Researcher: The target is a bacterial PilZ domain-containing protein, or possibly one domain of it, and the binder is a nanobody.

Target sequence: MHFVKLRLRHNSIRMRLTRPEVEALASGTAVEESVAFGPGAEAVLAYGIECSDEASAADARFAGNRVVVSLPRTAAVHWAAGDEVSIEFTKMVGDGAELRVLIEKDFACLNPRRGEDEADMFPNPNAGTEC

Starting nanobody: QVQLVESGGGLVQAGGSLRLSCAASGRTYLINSMGWFRQAPGKERDIVAAIQIADGNAYYADSVKGRFTISRDNAKNTVYLQMNSLKPEDTAVYYCNAKLGIFSGDKDRDSWGQGTQVTVSS

The predicted pose of the binder on its target:
């Protein structure tokens, strides 16, 4: 089951991982999804998250059609074992510009998300489902 | 939490050199970048240099480019600022800064050292 969710918005990355994916990450298994636009490798966008003992800090990279977030193993293990919902960091990518990165646990939705965004949304036929 | 301890400040003649050190301790795996800021009397605190811990990419303020070098030793959780060709206008309190990755709910994205005085005399 491939379920890593990726959102790209205004120089930010958000990834959401299910419980099995968080556990796999903490055990040292990279978690990755891909989107194929065609038959060649150059037509495939990959995105995912990994951790390692050699990583001194969280990072996010883009190379070879791959969006990769990397974490220190200690941070991934702490996150998987703890109650924190998310990890958040920034990376300098130019003169004063920052890439914002948010990694979240993906909890089942029980109610629609509340806030200003609901004012601009189409009605939800399944009202009461949390997202 | 992350604690930062600066060292290496002092009095030096114009044209001289100093090397500042900043050692991080605590939950250092939360640090994504470290850097140095300085504040002269009556002035705002300004960035001097910063370094990304993951890849070593560094930033310098225009006023120090070519004279100051920031470097890191990830094994020791320490960053250094080598200050060469010092000028009287470099006189300030120098503060170490660490930008942190935050688990959900934490509000503080920065950690700061206590500051170390650098005085450049003519």
């Amino acid at each position: 089951m491939h379920f890593v969710k990726l959102r790209l918005r205004h120089n930010s990355i958000r990834m959401r991982l299910t419980r099995p994916e968080v556990e796999a990450l903490a055990s040292g298994t990279a978690v990755e999804e891909s989107v194929a636009f065609g038959p060649g490798a150059e037509a495939v966008l990959a995105y995912g998250i990994e951790c390692s003992d050699e990583a001194s800090a969280a990072d996010a990279r883009f190379a070879g059609n791959r969006v990769v977030v990397s974490l220190p193993r200690t941070a991934a293990v702490h996150w998987a074992a703890g109650d924190e919902v998310s990890i958040e960091f920034t990376k300098m990518v130019g003169d004063g510009a920052e890439l914002r990165v948010l990694i979240e646990k993906d909890f089942a939705c029980l109610n629609p998300r509340r806030g200003e965004d609901e004012a601009d949304m189409f009605p939800n036929p399944n009202a009461g489902t949390e997202c | 939490q992350v604690q930062l301890v600066e060292s290496g400040g002092g009095l030096v003649q114009a044209g001289g050199s100093l090397r500042l050190s900043c050692a991080a301790s605590g939950r250092t795996y939360l640090i994504n970048s470290m850097g140095w800021f300085r504040q002269a009397p009556g002035k705002e605190r300004d960035i001097v240099a910063a370094i990304q811990i993951a890849d070593g990419n560094a930033y310098y303020a225009d006023s120090v480019k070519g004279r100051f070098t920031i470097s890191r030793d990830n094994a020791k959780n320490t960053v250094y600022l080598q200050m060469n060709s010092l000028k009287p206008e470099d006189t300030a309190v120098y503060y170490c800064n660490a930008k942190l990755g935050i688990f959900s709910g934490d509000k503080d994205r920065d950690s700061w050292g206590q500051g170390t005085q650098v005085t450049v005399s003519s």

What does the site look like?

Modeller: It combines a target strand running from S86 to M92, a helix bearing T74, A75, H78 and W79, and a loop around A57. The nanobody's CDR3 pairs with the strand, CDR1 leans on the helix, and CDR2 reaches the loop and M92. Numbering runs sequentially along each chain, with no antibody scheme. All structures and binding effects here are computed, not measured.

Researcher: Call the best design so far the reference, beginning with this nanobody. Is D55→E/R109→K likely to strengthen binding?

Modeller: No, it probably weakens it greatly. In the reference, D55 in CDR2 sits near the target's like-charged D59, while R109 in CDR3 makes no lasting contact. Both swaps preserve charge, yet the variant has no reliable predicted binding arrangement. This pair alone cannot show which swap is responsible.

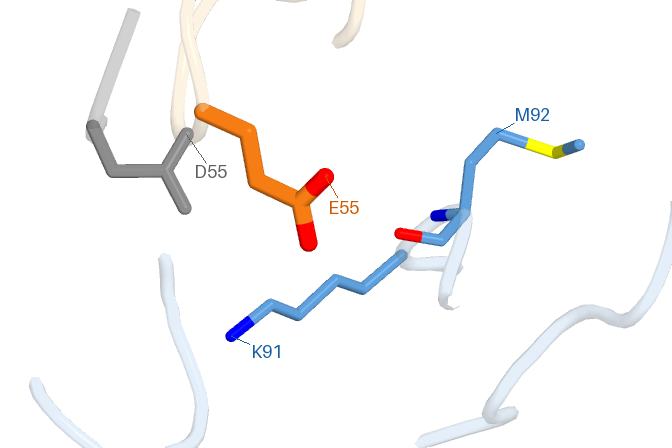
D55→E near target K91 and M92, with the old side chain gray, the new one orange and target residues blue. The close-ups each come from a single predicted structure, whose polar contacts are dashed; some don't hold up in repeat predictions, and the text doesn't count them.

Researcher: Determine whether binding rises after I53→Y.

Modeller: No, predicted binding falls sharply. I53 in CDR2 rests against the target's S56 and A57, and with tyrosine the complex cannot be placed with confidence. The large ring may be too much for a spot so close to the loop.

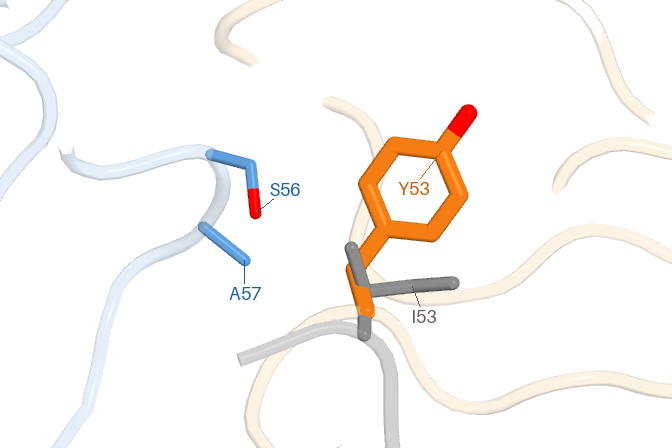
I53→Y beside target S56 and A57.

Researcher: What's the likely effect of G101→R?

Modeller: Likely a large loss in binding. G101 in CDR3 only grazes the target's E88 and F89, and the arginine variant finds no dependable fit. Apart from E88, the surroundings are mostly nonpolar, so I suspect they accommodate a charged side chain poorly.

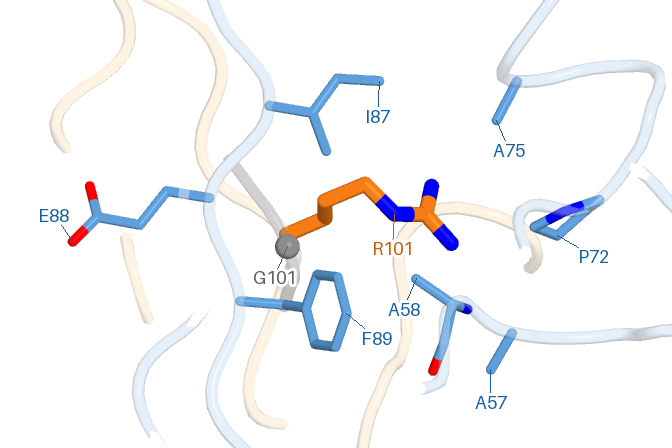
G101→R among target A57, A58, P72, A75, I87, E88 and F89.

Researcher: Is D55→E on its own likely to strengthen binding?

Modeller: No, it probably weakens it severely, again leaving no trustworthy arrangement. So this swap is enough to produce the loss without R109→K. Glutamate retains the negative charge that lies near the target's D59 and adds length, which may be awkward here, though the contacts don't establish that.

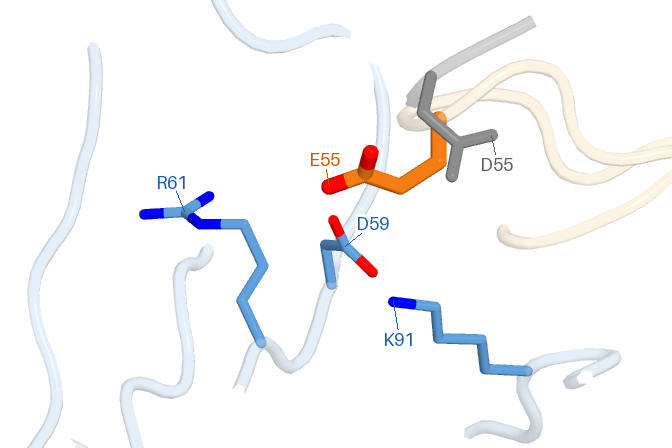
D55→E near target D59, R61 and K91.

Researcher: Determine whether binding rises after A54→V.

Modeller: No, it drops steeply in the prediction. A54 in CDR2 lies against the target's D59, and with valine no convincing complex emerges. Its two extra methyl groups may crowd that contact. The reference is still the starting nanobody.

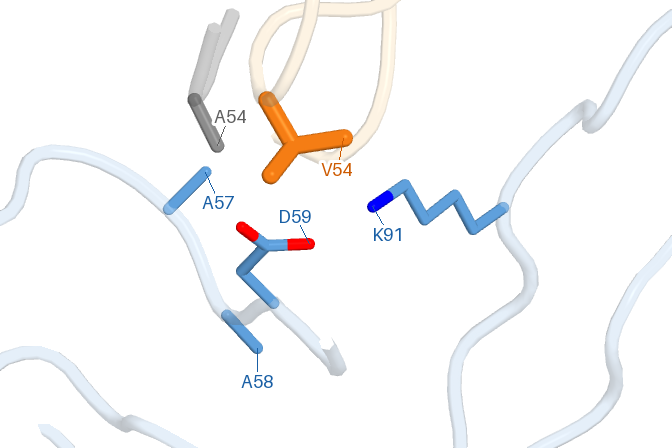
A54→V near target A57, A58, D59 and K91.

Researcher: What's the likely effect of I102→R?

Modeller: Likely a large gain in binding. I102 in CDR3 holds the target's E88 through a hydrogen bond between backbones. Arginine keeps that bond, lies along E88 and forms a salt bridge with it, so the side chain now complements its acidic neighbor, a plausible source of the gain. Elsewhere, the nanobody's N32 picks up contact with target F89 and its A50 with M92, while its S104 stops packing against V85. This variant becomes the reference.

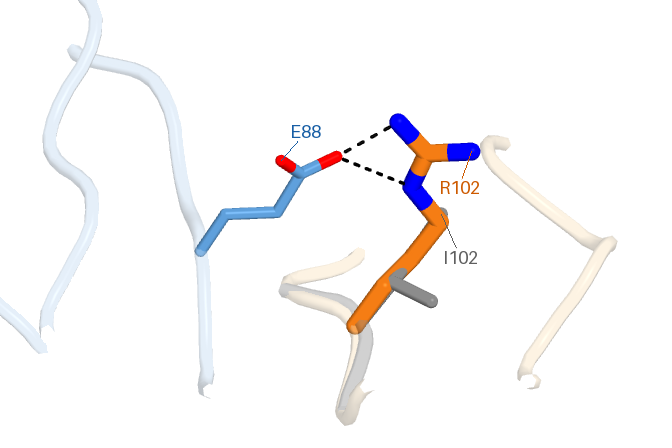
I102→R beside target E88.

Researcher: Is K99→R likely to strengthen binding?

Modeller: Yes, likely. K99 in CDR3 hardly reaches the target's E98, whereas arginine makes a salt bridge to it. The charge is unchanged, so the benefit probably comes from arginine's longer reach and broad hydrogen-bonding tip. The reference now carries both R99 and R102.

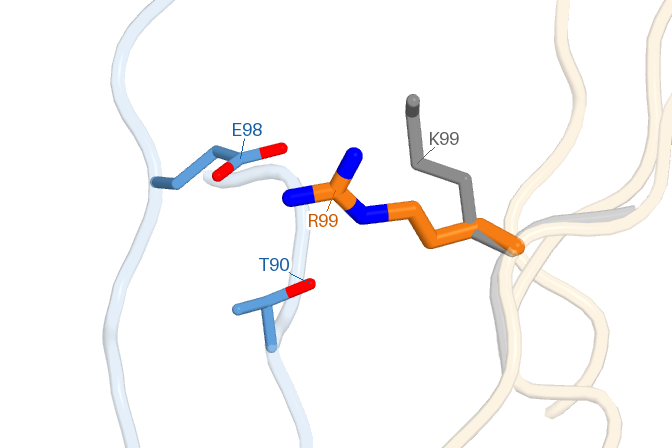
K99→R near target T90 and E98.

Researcher: Determine whether binding rises after I53→G.

Modeller: No, computed binding falls. Glycine gives up the packing of I53 against the target's A57. Its backbone gains a hydrogen bond to target S56, and the nanobody's D55 no longer sits close to D59, but these apparently don't compensate. With tyrosine also scoring lower, position 53 seems to suit a medium-sized nonpolar side chain.

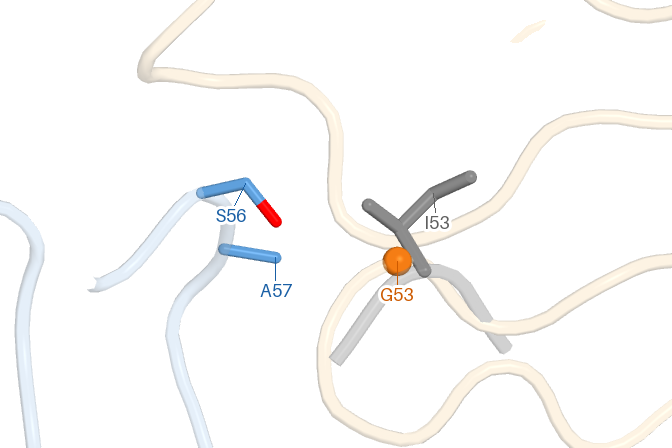
I53→G beside target S56 and A57.

Researcher: What's the likely effect of Y29→L?

Modeller: Likely a heavy loss in binding. Y29 in CDR1 spreads across the target's P72, T74 and A75, while leucine merely brushes S56 and T74. The nanobody's N32 gains a hydrogen bond to the backbone of target A58, but R102 loses its packing against E88. I infer that leucine cannot cover the start of the helix as the tyrosine ring does.

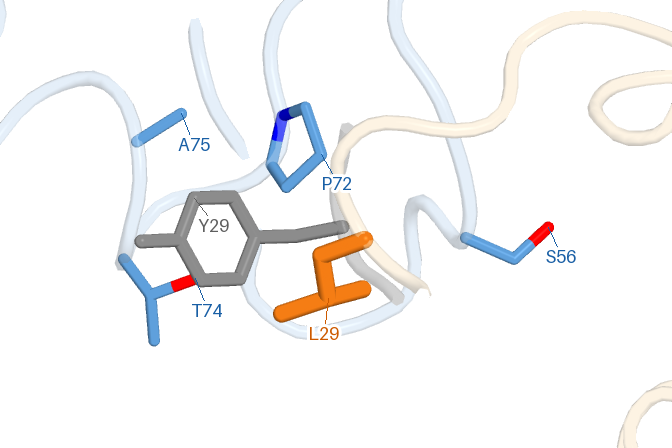
Y29→L near target S56, P72, T74 and A75.

Researcher: Is R102→S likely to strengthen binding?

Modeller: No, it probably weakens it greatly. Serine preserves the backbone hydrogen bond to the target's E88 but loses both the salt bridge and the packing, and the neighboring F103 loses touch with target A75. Isoleucine, serine and arginine all make the backbone bond, so arginine's advantage seems to lie in its long, positive side chain.

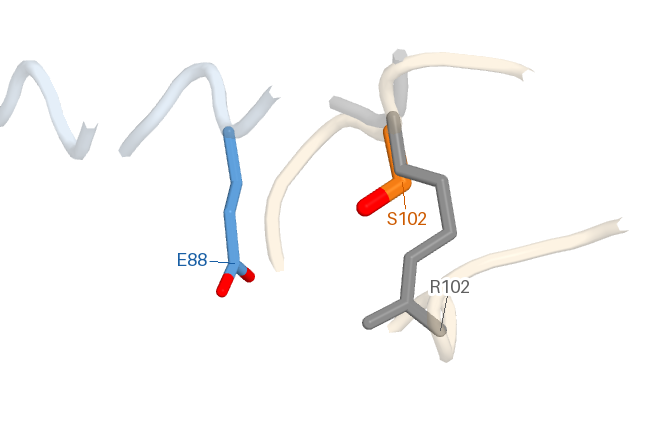
R102→S beside target E88.

Researcher: Determine whether binding rises after Q52→N/G101→L.

Modeller: Yes, predicted binding rises. In CDR2, the shorter asparagine keeps glutamine's hydrogen bond to the backbone of target M92, and packs against M92 instead of K91. In CDR3, leucine settles on the target's I87 and F89, where glycine offered almost nothing. The nanobody's N32 also bonds to the backbone of A58, and S104 gains packing against S86.

Leucine's fit on a hydrophobic patch makes chemical sense, and suggests that arginine's trouble there was more than bulk. Still, neither swap is tested alone, so the credit belongs to the pair. Both join the reference.

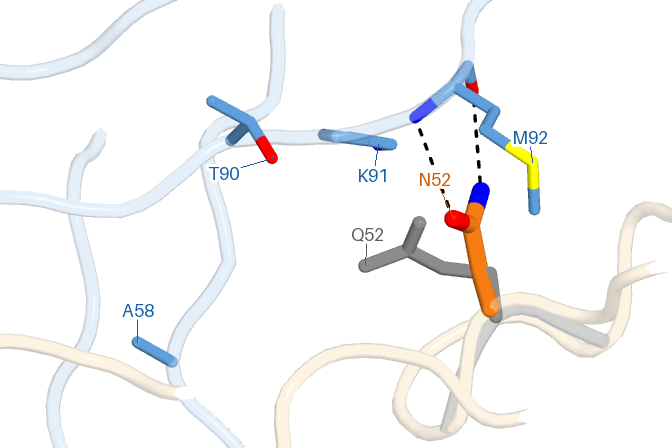
Q52→N near target A58, T90, K91 and M92.

Researcher: What's the likely effect of Y29→W/L101→F?

Modeller: Likely a loss in binding. Tryptophan keeps the target's T74 and A75 but trades P72 for H78. Phenylalanine retains leucine's contacts with I87 and F89 and adds A75, which the nanobody's F103 no longer touches. N32 gains a hydrogen bond to the backbone of target T90. The two larger rings may compete with F103 for room along the helix, but their effects can't be separated.

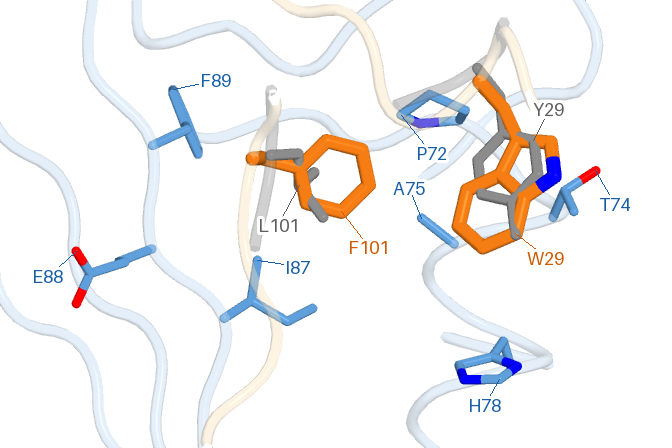
Y29→W/L101→F among target P72, T74, A75, H78, I87, E88 and F89.

Researcher: Is Y29→I likely to strengthen binding?

Modeller: No, it probably weakens it. Isoleucine holds on to the target's P72 but lets go of T74 and A75. As with leucine, being hydrophobic seems insufficient without the span of the tyrosine ring.

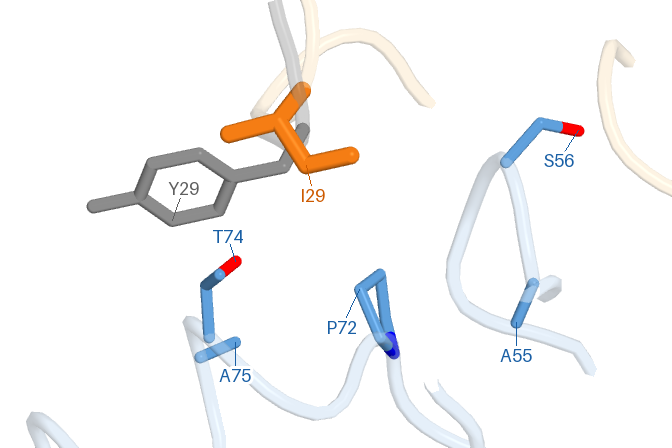
Y29→I near target A55, S56, P72, T74 and A75.

Researcher: Determine whether binding rises after Y29→H/I51→V.

Modeller: No, modelled binding falls. Histidine leaves tyrosine's patch on the target and only skims S56. In CDR2, valine loses the faint contact that I51 has with target M92. New contacts appear from the nanobody's N32, A54 and Y59 to target A58, A57 and G94 respectively, without rescuing the variant. The loss fits the other swaps at position 29, although I51→V may contribute.

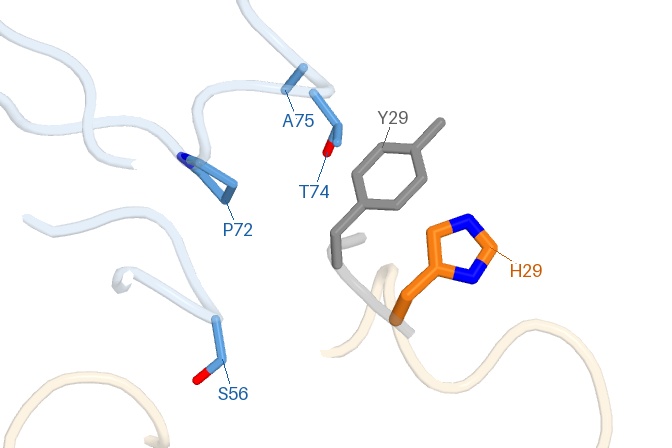
Y29→H near target S56, P72, T74 and A75.

Researcher: What's the likely effect of S104→D?

Modeller: Likely no real change in binding. S104 in CDR3 hydrogen-bonds to the backbone of target V85 and S86 and packs against S86. Aspartate keeps the bond to V85 and the backbone pairing with S86, but drops the other bond to S86 and shifts its packing to E84 and V85. R102 also stops packing against E88. These changes seem to roughly balance, and the reference keeps serine.

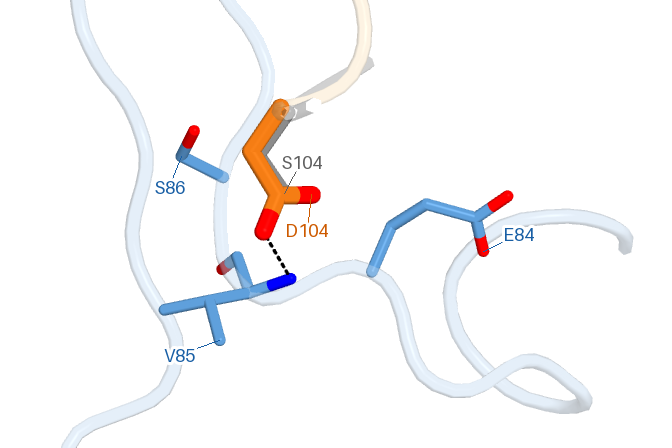
S104→D beside target E84, V85 and S86.

Researcher: Which design comes out best overall?

Modeller: The one carrying Q52→N/K99→R/G101→L/I102→R. It is predicted to bind far better than the starting nanobody, and its modelled interface is confident.

Final sequence: QVQLVESGGGLVQAGGSLRLSCAASGRTYLINSMGWFRQAPGKERDIVAAINIADGNAYYADSVKGRFTISRDNAKNTVYLQMNSLKPEDTAVYYCNARLLRFSGDKDRDSWGQGTQVTVSS

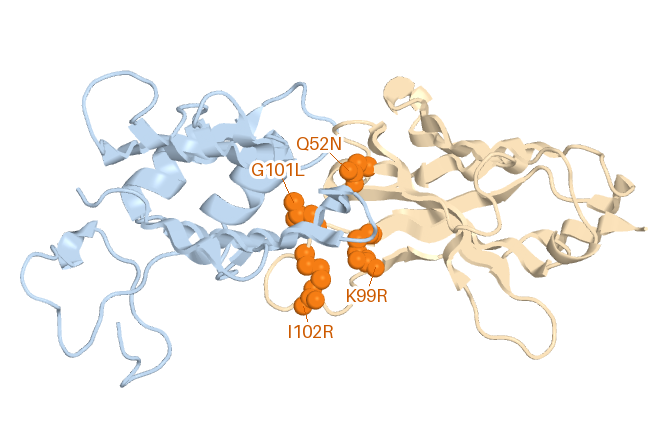
The whole final complex, with the target pale blue, the nanobody pale orange and the side chains that differ from the start shown as orange spheres.

Researcher: What does this target want from a binder?

Modeller: The predictions favor a CDR3 that pairs its backbone with the target's S86 and E88 and matches each side chain to the surface beside it. That means arginine at 102 for E88 and at 99 for E98. Leucine at 101 covers I87 and F89, though its support comes jointly with N52, which holds target M92. F103, never swapped, lies against A75, H78, W79, E84 and I87. Position 104 accepts serine or aspartate.

Outside CDR3, they favor tyrosine at 29, spanning the target's P72, T74 and A75, and a CDR2 that keeps I53 against the loop, a small A54 against D59, and D55. That aspartate lies near a like charge, yet in the final model it also forms a salt bridge with target K91.

They argue against arginine at 101, serine at 102, leucine or isoleucine at 29, tyrosine or glycine at 53, and even modest enlargement at 54 or 55.